# Replacements in an antibody Fv modelled against a UPF0033 domain-containing protein

Target, a UPF0033 domain-containing protein from Pseudomonadota: MKIEINAEGLKCPEPIMLLHKAVRESQDGDLIELTATDKSTERDVEKFCNFLGHKLLEKKKSSKVLYFLVQKKVKNII

Starting Fv: VH: EVQLVQSGAEVKKPGASVKVSCKASGYTSAGNLYHWVRQAPGQGLEWIGGIITIFGEPKYRRKFQGRVTMTADTSTSTVYMELSSLRSEDTAVYYCTREDDYDFVAGIAYWGQGTLVTVSS VL: DVQVTQSPSSLSASVGDRVTITCRSSQSVNVLRGLSLLSWYLHKPGKAPQLLIYGASTRASGVPDRFSGSGSGTDFTLTISSLQPEDFATYYCLQDDNGLLTFGQGTKVEIK

Computed backbone of the complex, before any changes:
Amino acid sequence: MKIEINAEGLKCPEPIMLLHKAVRESQDGDLIELTATDKSTERDVEKFCNFLGHKLLEKKKSSKVLYFLVQKKVKNII
Amino acid sequence: EVQLVQSGAEVKKPGASVKVSCKASGYTSAGNLYHWVRQAPGQGLEWIGGIITIFGEPKYRRKFQGRVTMTADTSTSTVYMELSSLRSEDTAVYYCTREDDYDFVAGIAYWGQGTLVTVSS
Amino acid sequence: DVQVTQSPSSLSASVGDRVTITCRSSQSVNVLRGLSLLSWYLHKPGKAPQLLIYGASTRASGVPDRFSGSGSGTDFTLTISSLQPEDFATYYCLQDDNGLLTFGQGTKVEIK
Repeated sequence: MKIEINAEGLKCPEPIMLLHKAVRESQDGDLIELTATDKSTERDVEKFCNFLGHKLLEKKKSSKVLYFLVQKKVKNII
Repeated sequence: EVQLVQSGAEVKKPGASVKVSCKASGYTSAGNLYHWVRQAPGQGLEWIGGIITIFGEPKYRRKFQGRVTMTADTSTSTVYMELSSLRSEDTAVYYCTREDDYDFVAGIAYWGQGTLVTVSS
Repeated sequence: DVQVTQSPSSLSASVGDRVTITCRSSQSVNVLRGLSLLSWYLHKPGKAPQLLIYGASTRASGVPDRFSGSGSGTDFTLTISSLQPEDFATYYCLQDDNGLLTFGQGTKVEIK
């Protein structure tokens, strides 16, 4: 239902690779939380969600930590 | 500067397959998003699909589902598009394209030279 | 499926003319980082397409000031303020719908 990923201290592309793996292993509509410190993670998460059709529900920035809440795409039902 | 170099022109018979390669040179970072776009004679530009190379996970236009396969080899900075069950209407110039590394909302910044695929009996 | 329609399909113009091309999407164009995911391309026979405008209104590097883009939602416009000889080409808009890219049918700008 909800998966937490701590990617603090990891560098591009490691945070986005962890997010991708978690999404592939989850079910439609599952929530994935990602925390990271690498500034490029914001662009990567946004591109990932746009291209693959997942929803970026929340994005928060503190002085050193980025937080993302992603919902796996729910496929259309008749 | 990024350059995209595609494999050479191909002539195929209906029912065959074609695999076009696209090698990136110059500065490239991991995780790039590539697209394949074609233009048939007298027609407009048509998006076929795209792939984020480090994920190896493509997305295709519905009309190509089941006939197209996009793959990437990150060790050689090469992406591939294979189109099967060729028909005469698949005759087109096929472009490999890539988004910019530094501004990923910048649209399609880099285009290969194009590969002519001719499908004739 | 998103439908993207350009208007006009073709036009004839003279050097120095102001040219306006419109692009209409069947659904509101997605926004990322405050930018509409809509871009404009110039295409000449025998050459690869060239990016002109992205984010609806941002000129790509090296694109002359005479090219400008505007619009939001479903309606977008490319304007060429003073047409030059090298601007006779076919122009395409491109819309990104959650990773599914759709080109408009193209607008051919011909010399009068």

The site was mostly helical. It combined a largely nonpolar patch (target P13, I16, M17, F48, F51 and L52) with polar and charged residues, including H20, R43, E46, K47 and N50. Target residues carry no prefix, whereas H: and L: mark the antibody's heavy and light chains, each numbered sequentially. All structures and outcomes were computed, and none was confirmed by experiment. Each round was compared with the reference, the best design up to that point.

## Round 1: H:I52V

H:I52 in CDR-H2 rested against target F51. When it was shortened to valine, predicted affinity fell. The variant could not be placed reliably on the target, so a looser fit against F51 was only a possible explanation.

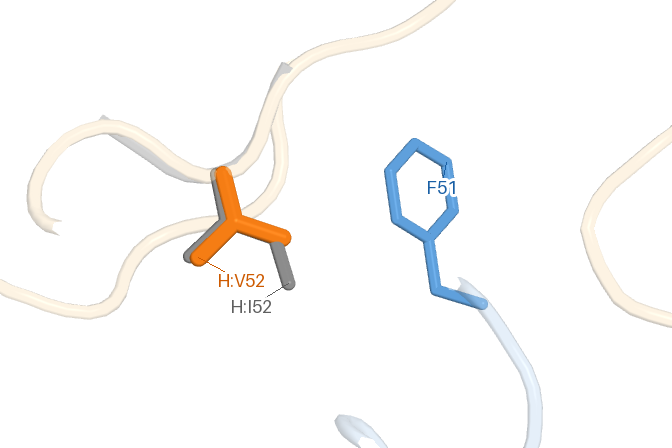
H:I52V beside target F51, with the old side chain in gray, the new one in orange and the target in blue. In every panel, a dashed line is a polar contact in that particular model; the discussion ignores those that don't recur across predictions.

## Round 2: H:L33I

H:L33 in CDR-H1, which lay against K47 and F51, was exchanged for its isomer isoleucine. The variant was predicted to bind better and became the reference. H:I33 kept the same partners, while L:L32 lost contact with E46. Branching nearer the backbone may have improved the fit, but the contacts did not explain the gain.

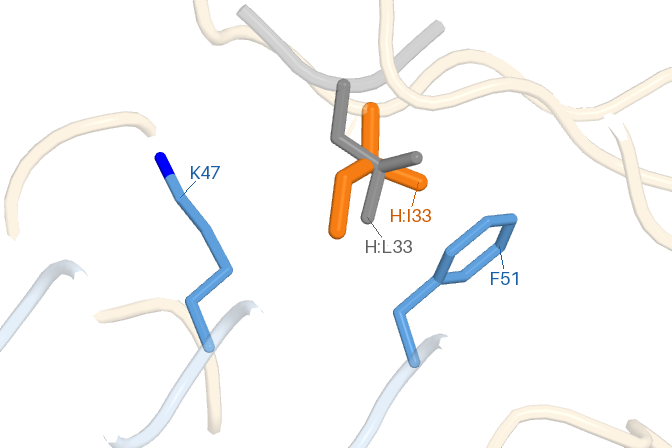
H:L33I with target K47 and F51.

## Round 3: H:E57W

Tryptophan replaced H:E57, a CDR-H2 residue that hydrogen-bonded to target H20 and touched L52. This was predicted to destabilize the complex severely. No dependable pose emerged. The bulky indole could not accept a hydrogen bond as the carboxylate had, and may also have been hard to accommodate.

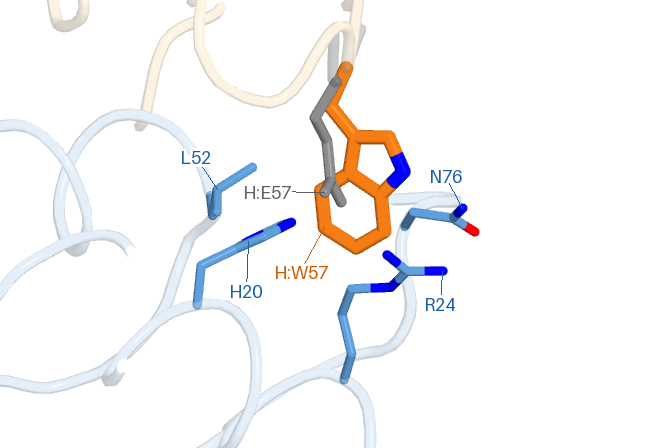
H:E57W with target H20, R24, L52 and N76.

## Round 4: H:F55L

The ring of H:F55 in CDR-H2 sat among I16, M17, H20 and F48. With leucine there, predicted affinity was essentially unchanged, and phenylalanine was kept. Leucine reached only H20 and F48, while H:E57 added packing against H20. A smaller hydrophobic side chain apparently sufficed.

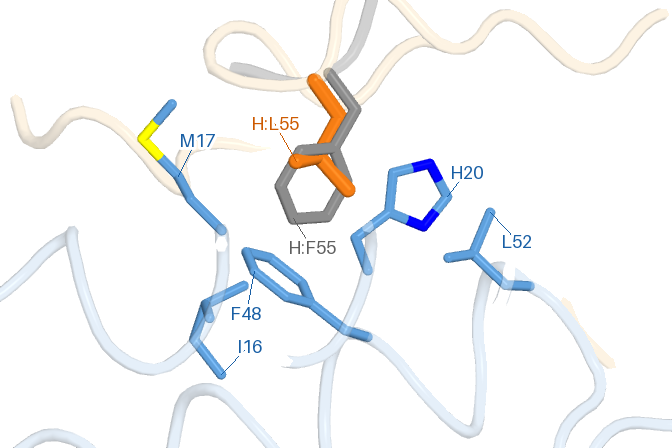
H:F55L with target I16, M17, H20, F48 and L52.

## Round 5: H:E57Y

H:E57, the partner of H20 and L52, was next changed to tyrosine. The replacement was expected to reduce affinity. Tyrosine touched both residues but made no hydrogen bond to H20, and the H:G31 backbone lost its bond to K47. Together with round 3, this suggested that aromatic bulk was a poor substitute for glutamate's polar contact.

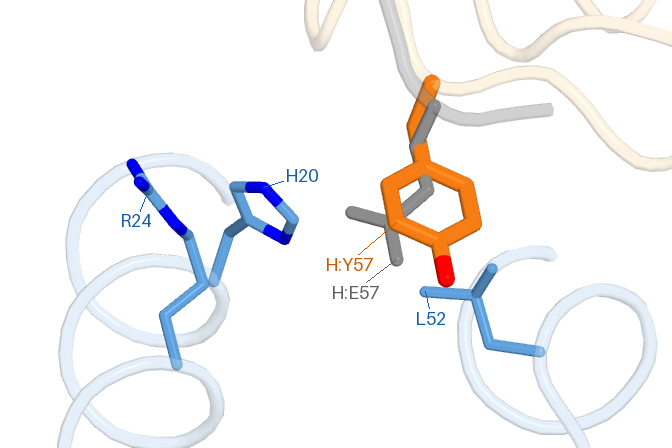
H:E57Y with target H20, R24 and L52.

## Round 6: H:F55Y

Tyrosine added a hydroxyl to the H:F55 ring, which contacted I16, M17, H20 and F48. This variant was predicted to bind worse. It hydrogen-bonded to the backbone of I16 and M17 but no longer packed against I16 or F48. Elsewhere, K47 traded its bond to the H:G31 backbone for one to that of H:D100, and L:R33 gained a salt bridge to E42. The new polar contacts probably did not repay the cost of burying a hydroxyl and losing nonpolar packing.

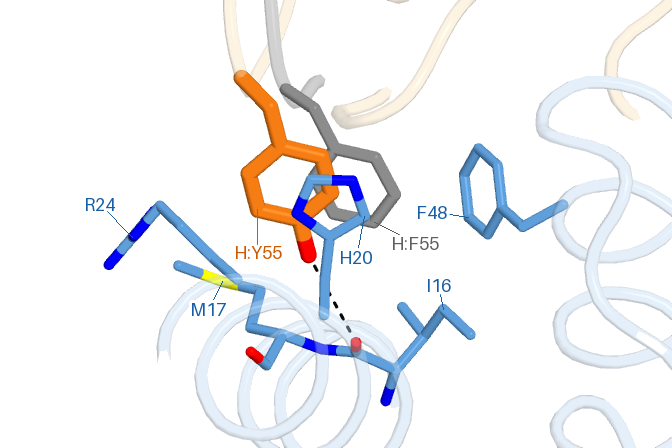
H:F55Y with target I16, M17, H20, R24 and F48.

## Round 7: H:F55S

Serine removed the same ring from its place among I16, M17, H20 and F48, and predicted affinity fell. H:S55 touched only H20. H:I52 picked up F48 and L52, and H:I54 shifted from P13 to I16, but the hydrogen bonds from H:E57 to H20 and H:G31 to K47 disappeared. The neighbours seemed unable to compensate for a missing hydrophobic side chain.

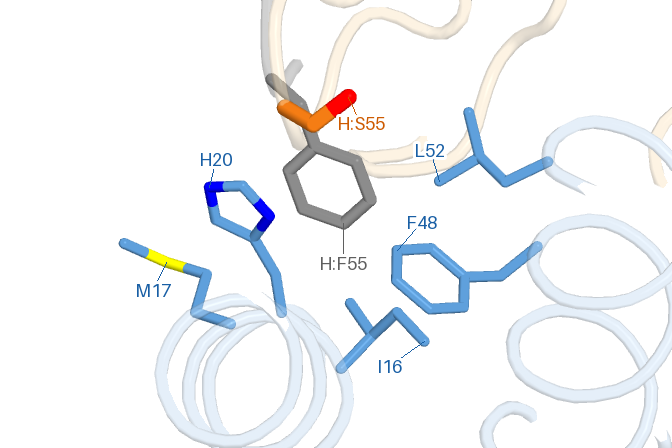
H:F55S with target I16, M17, H20, F48 and L52.

## Round 8: H:G50R

H:G50 in CDR-H2 only grazed F51. Arginine at this position was expected to reduce affinity sharply. The model gave no trustworthy binding arrangement, plausibly because a long, charged side chain had no room beside F51.

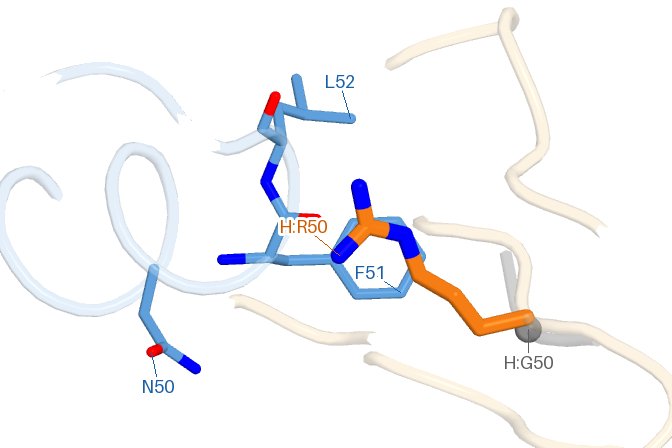
H:G50R laid onto the reference pose, with target N50, F51 and L52.

## Round 9: L:G99L

Leucine was introduced at L:G99 in CDR-L3, whose backbone hydrogen-bonded to that of N50. Predicted affinity fell steeply, and the variant's position on the target was uncertain. Such a close approach of backbones may have depended on glycine's small size or its conformational freedom.

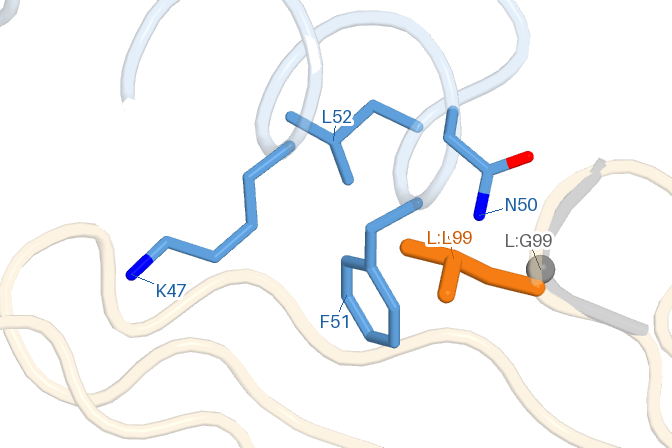
L:G99L laid onto the reference pose, with target K47, N50, F51 and L52.

## Round 10: H:F104W

H:F104 in CDR-H3 lay across E46, K47 and N50. The tryptophan variant was predicted to bind about equally well and was not adopted. Its larger ring met the same residues, suggesting that this polar surface had little use for extra aromatic area.

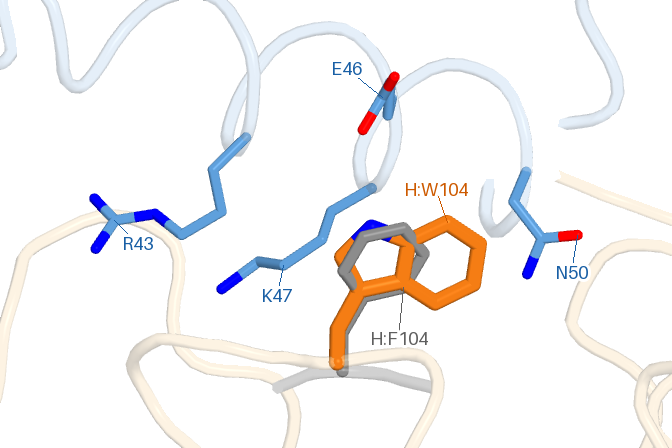
H:F104W with target R43, E46, K47 and N50.

## Round 11: H:D101S

H:D101 in CDR-H3, then in only marginal contact with R43, was changed to serine. Predicted affinity held about level, and the reference stood. Serine brushed R43 and K47, and L:R33 gained a salt bridge to E42, while H:G31 and H:I33 lost their contacts with K47. Either these shifts balanced out or the aspartate side chain contributed little.

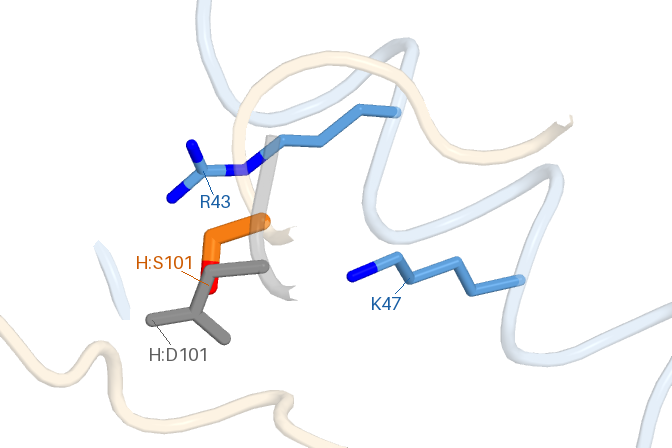
H:D101S with target R43 and K47.

## Round 12: H:G31F

Phenylalanine replaced H:G31 in CDR-H1, which bonded to K47 through its backbone. Predicted affinity rose markedly, and the replacement joined H:L33I in the reference. The ring packed against I16, D44, K47 and F48, and the backbone now bonded to R43. H:E99 gained a salt bridge to K47, H:I52 reached L52 and L:R33 reached E42, while H:F104 left K47. The ring probably filled vacant space beside the nonpolar patch, with the surrounding adjustments also contributing.

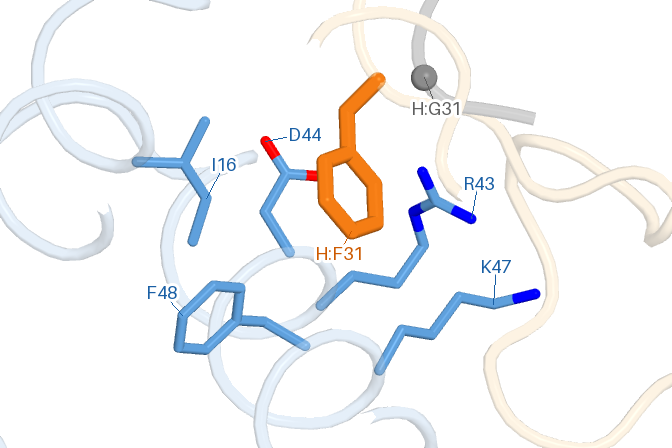
H:G31F with target I16, R43, D44, K47 and F48.

## Round 13: H:I52W

H:I52, now touching both F51 and L52, was enlarged to tryptophan. The variant was predicted to bind far worse. The indole contacted K47, F48 and F51, while H:F31 gave up K47 and F48 for C12 and P13, and H:A30 lost P13. Tryptophan appeared to compete with H:F31 for the same surface. Given the valine result, the position seemed to suit a side chain of isoleucine's size.

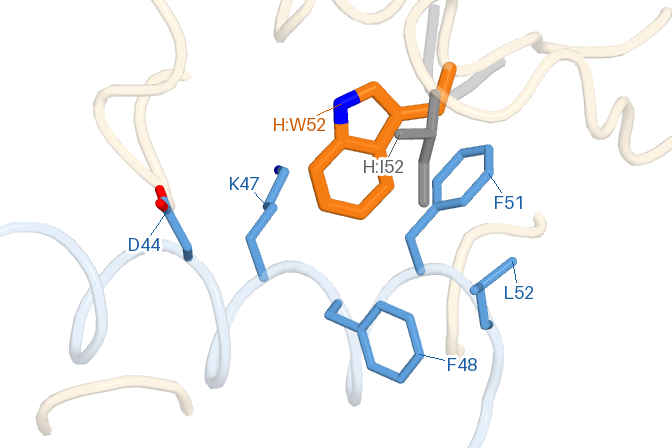
H:I52W with target D44, K47, F48, F51 and L52.

## Round 14: H:F104P

In the current reference, H:F104 leaned on R43. Replacing it with proline was predicted to stabilize the complex, and the change was carried forward. Proline settled against E46, as did L:L32 and L:R33, the latter giving up its packing with E42. Since tryptophan had added nothing earlier, aromatic area seemed unimportant here. Proline may instead have stiffened the loop or made room for CDR-L1.

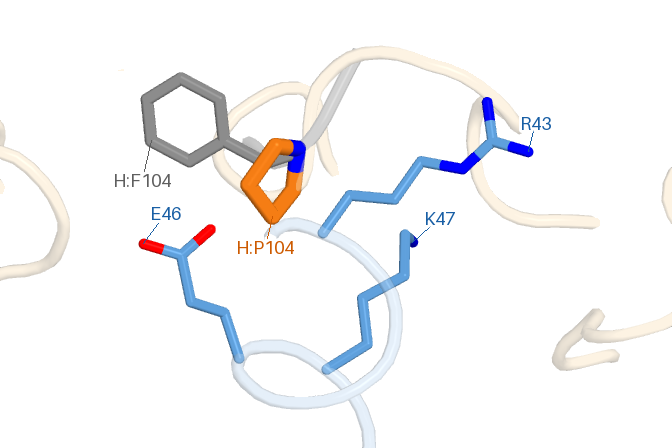
H:F104P with target R43, E46 and K47.

## Round 15: H:E99R

Arginine reversed the charge of H:E99, the CDR-H3 residue that formed a salt bridge with K47. This was expected to reduce affinity greatly. H:R99 found no stable partner on the target. H:D100 lost its backbone bond to K47, the H:D101 backbone switched from R43 to K47, and H:Y102 met R43. The likely cause was loss of the ion pair, compounded by repulsion from the lysine.

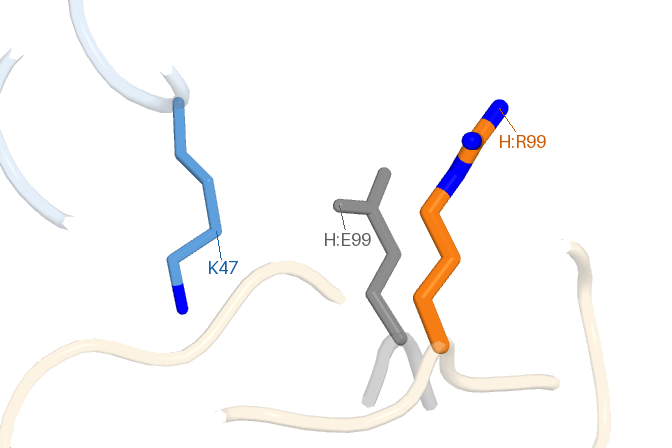
H:E99R with target K47.

## The resulting design and the target's preferences

The best design, from round 14, combined H:L33I, H:G31F and H:F104P. It was predicted to bind far better than the starting Fv, and its interface was modelled with confidence.

Final Fv: VH: EVQLVQSGAEVKKPGASVKVSCKASGYTSAFNIYHWVRQAPGQGLEWIGGIITIFGEPKYRRKFQGRVTMTADTSTSTVYMELSSLRSEDTAVYYCTREDDYDPVAGIAYWGQGTLVTVSS VL: DVQVTQSPSSLSASVGDRVTITCRSSQSVNVLRGLSLLSWYLHKPGKAPQLLIYGASTRASGVPDRFSGSGSGTDFTLTISSLQPEDFATYYCLQDDNGLLTFGQGTKVEIK

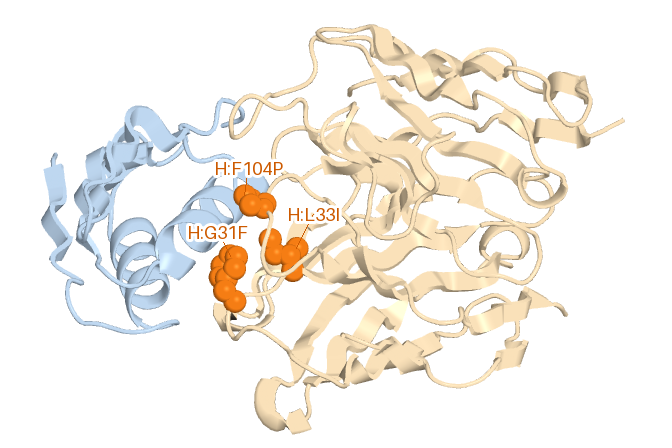
The whole final complex, with the target in pale blue, the Fv in pale orange and the side chains that differ from the start as orange spheres.

The predictions favored covering the target's nonpolar patch with hydrophobic side chains of matched size. These were phenylalanine at H:31 against I16 and F48, isoleucines at H:33 and H:52 against F51, and phenylalanine or leucine at H:55 beside H20 and F48.

Around that patch, they favored glutamate at H:57 for H20, glutamate at H:99 for K47, and a compact proline at H:104 beside E46. H:101, which bonded to R43 through its backbone in the final model, had tolerated serine. L:R33 paired with E42 and E46, and L:D96 bonded to N50, although neither position was varied.

The predictions disfavored large side chains in place of H:G50 or L:G99, shrinking or enlarging H:I52, hydroxyl-bearing residues at H:55, aromatics at H:57, and a positive charge at H:99 facing K47.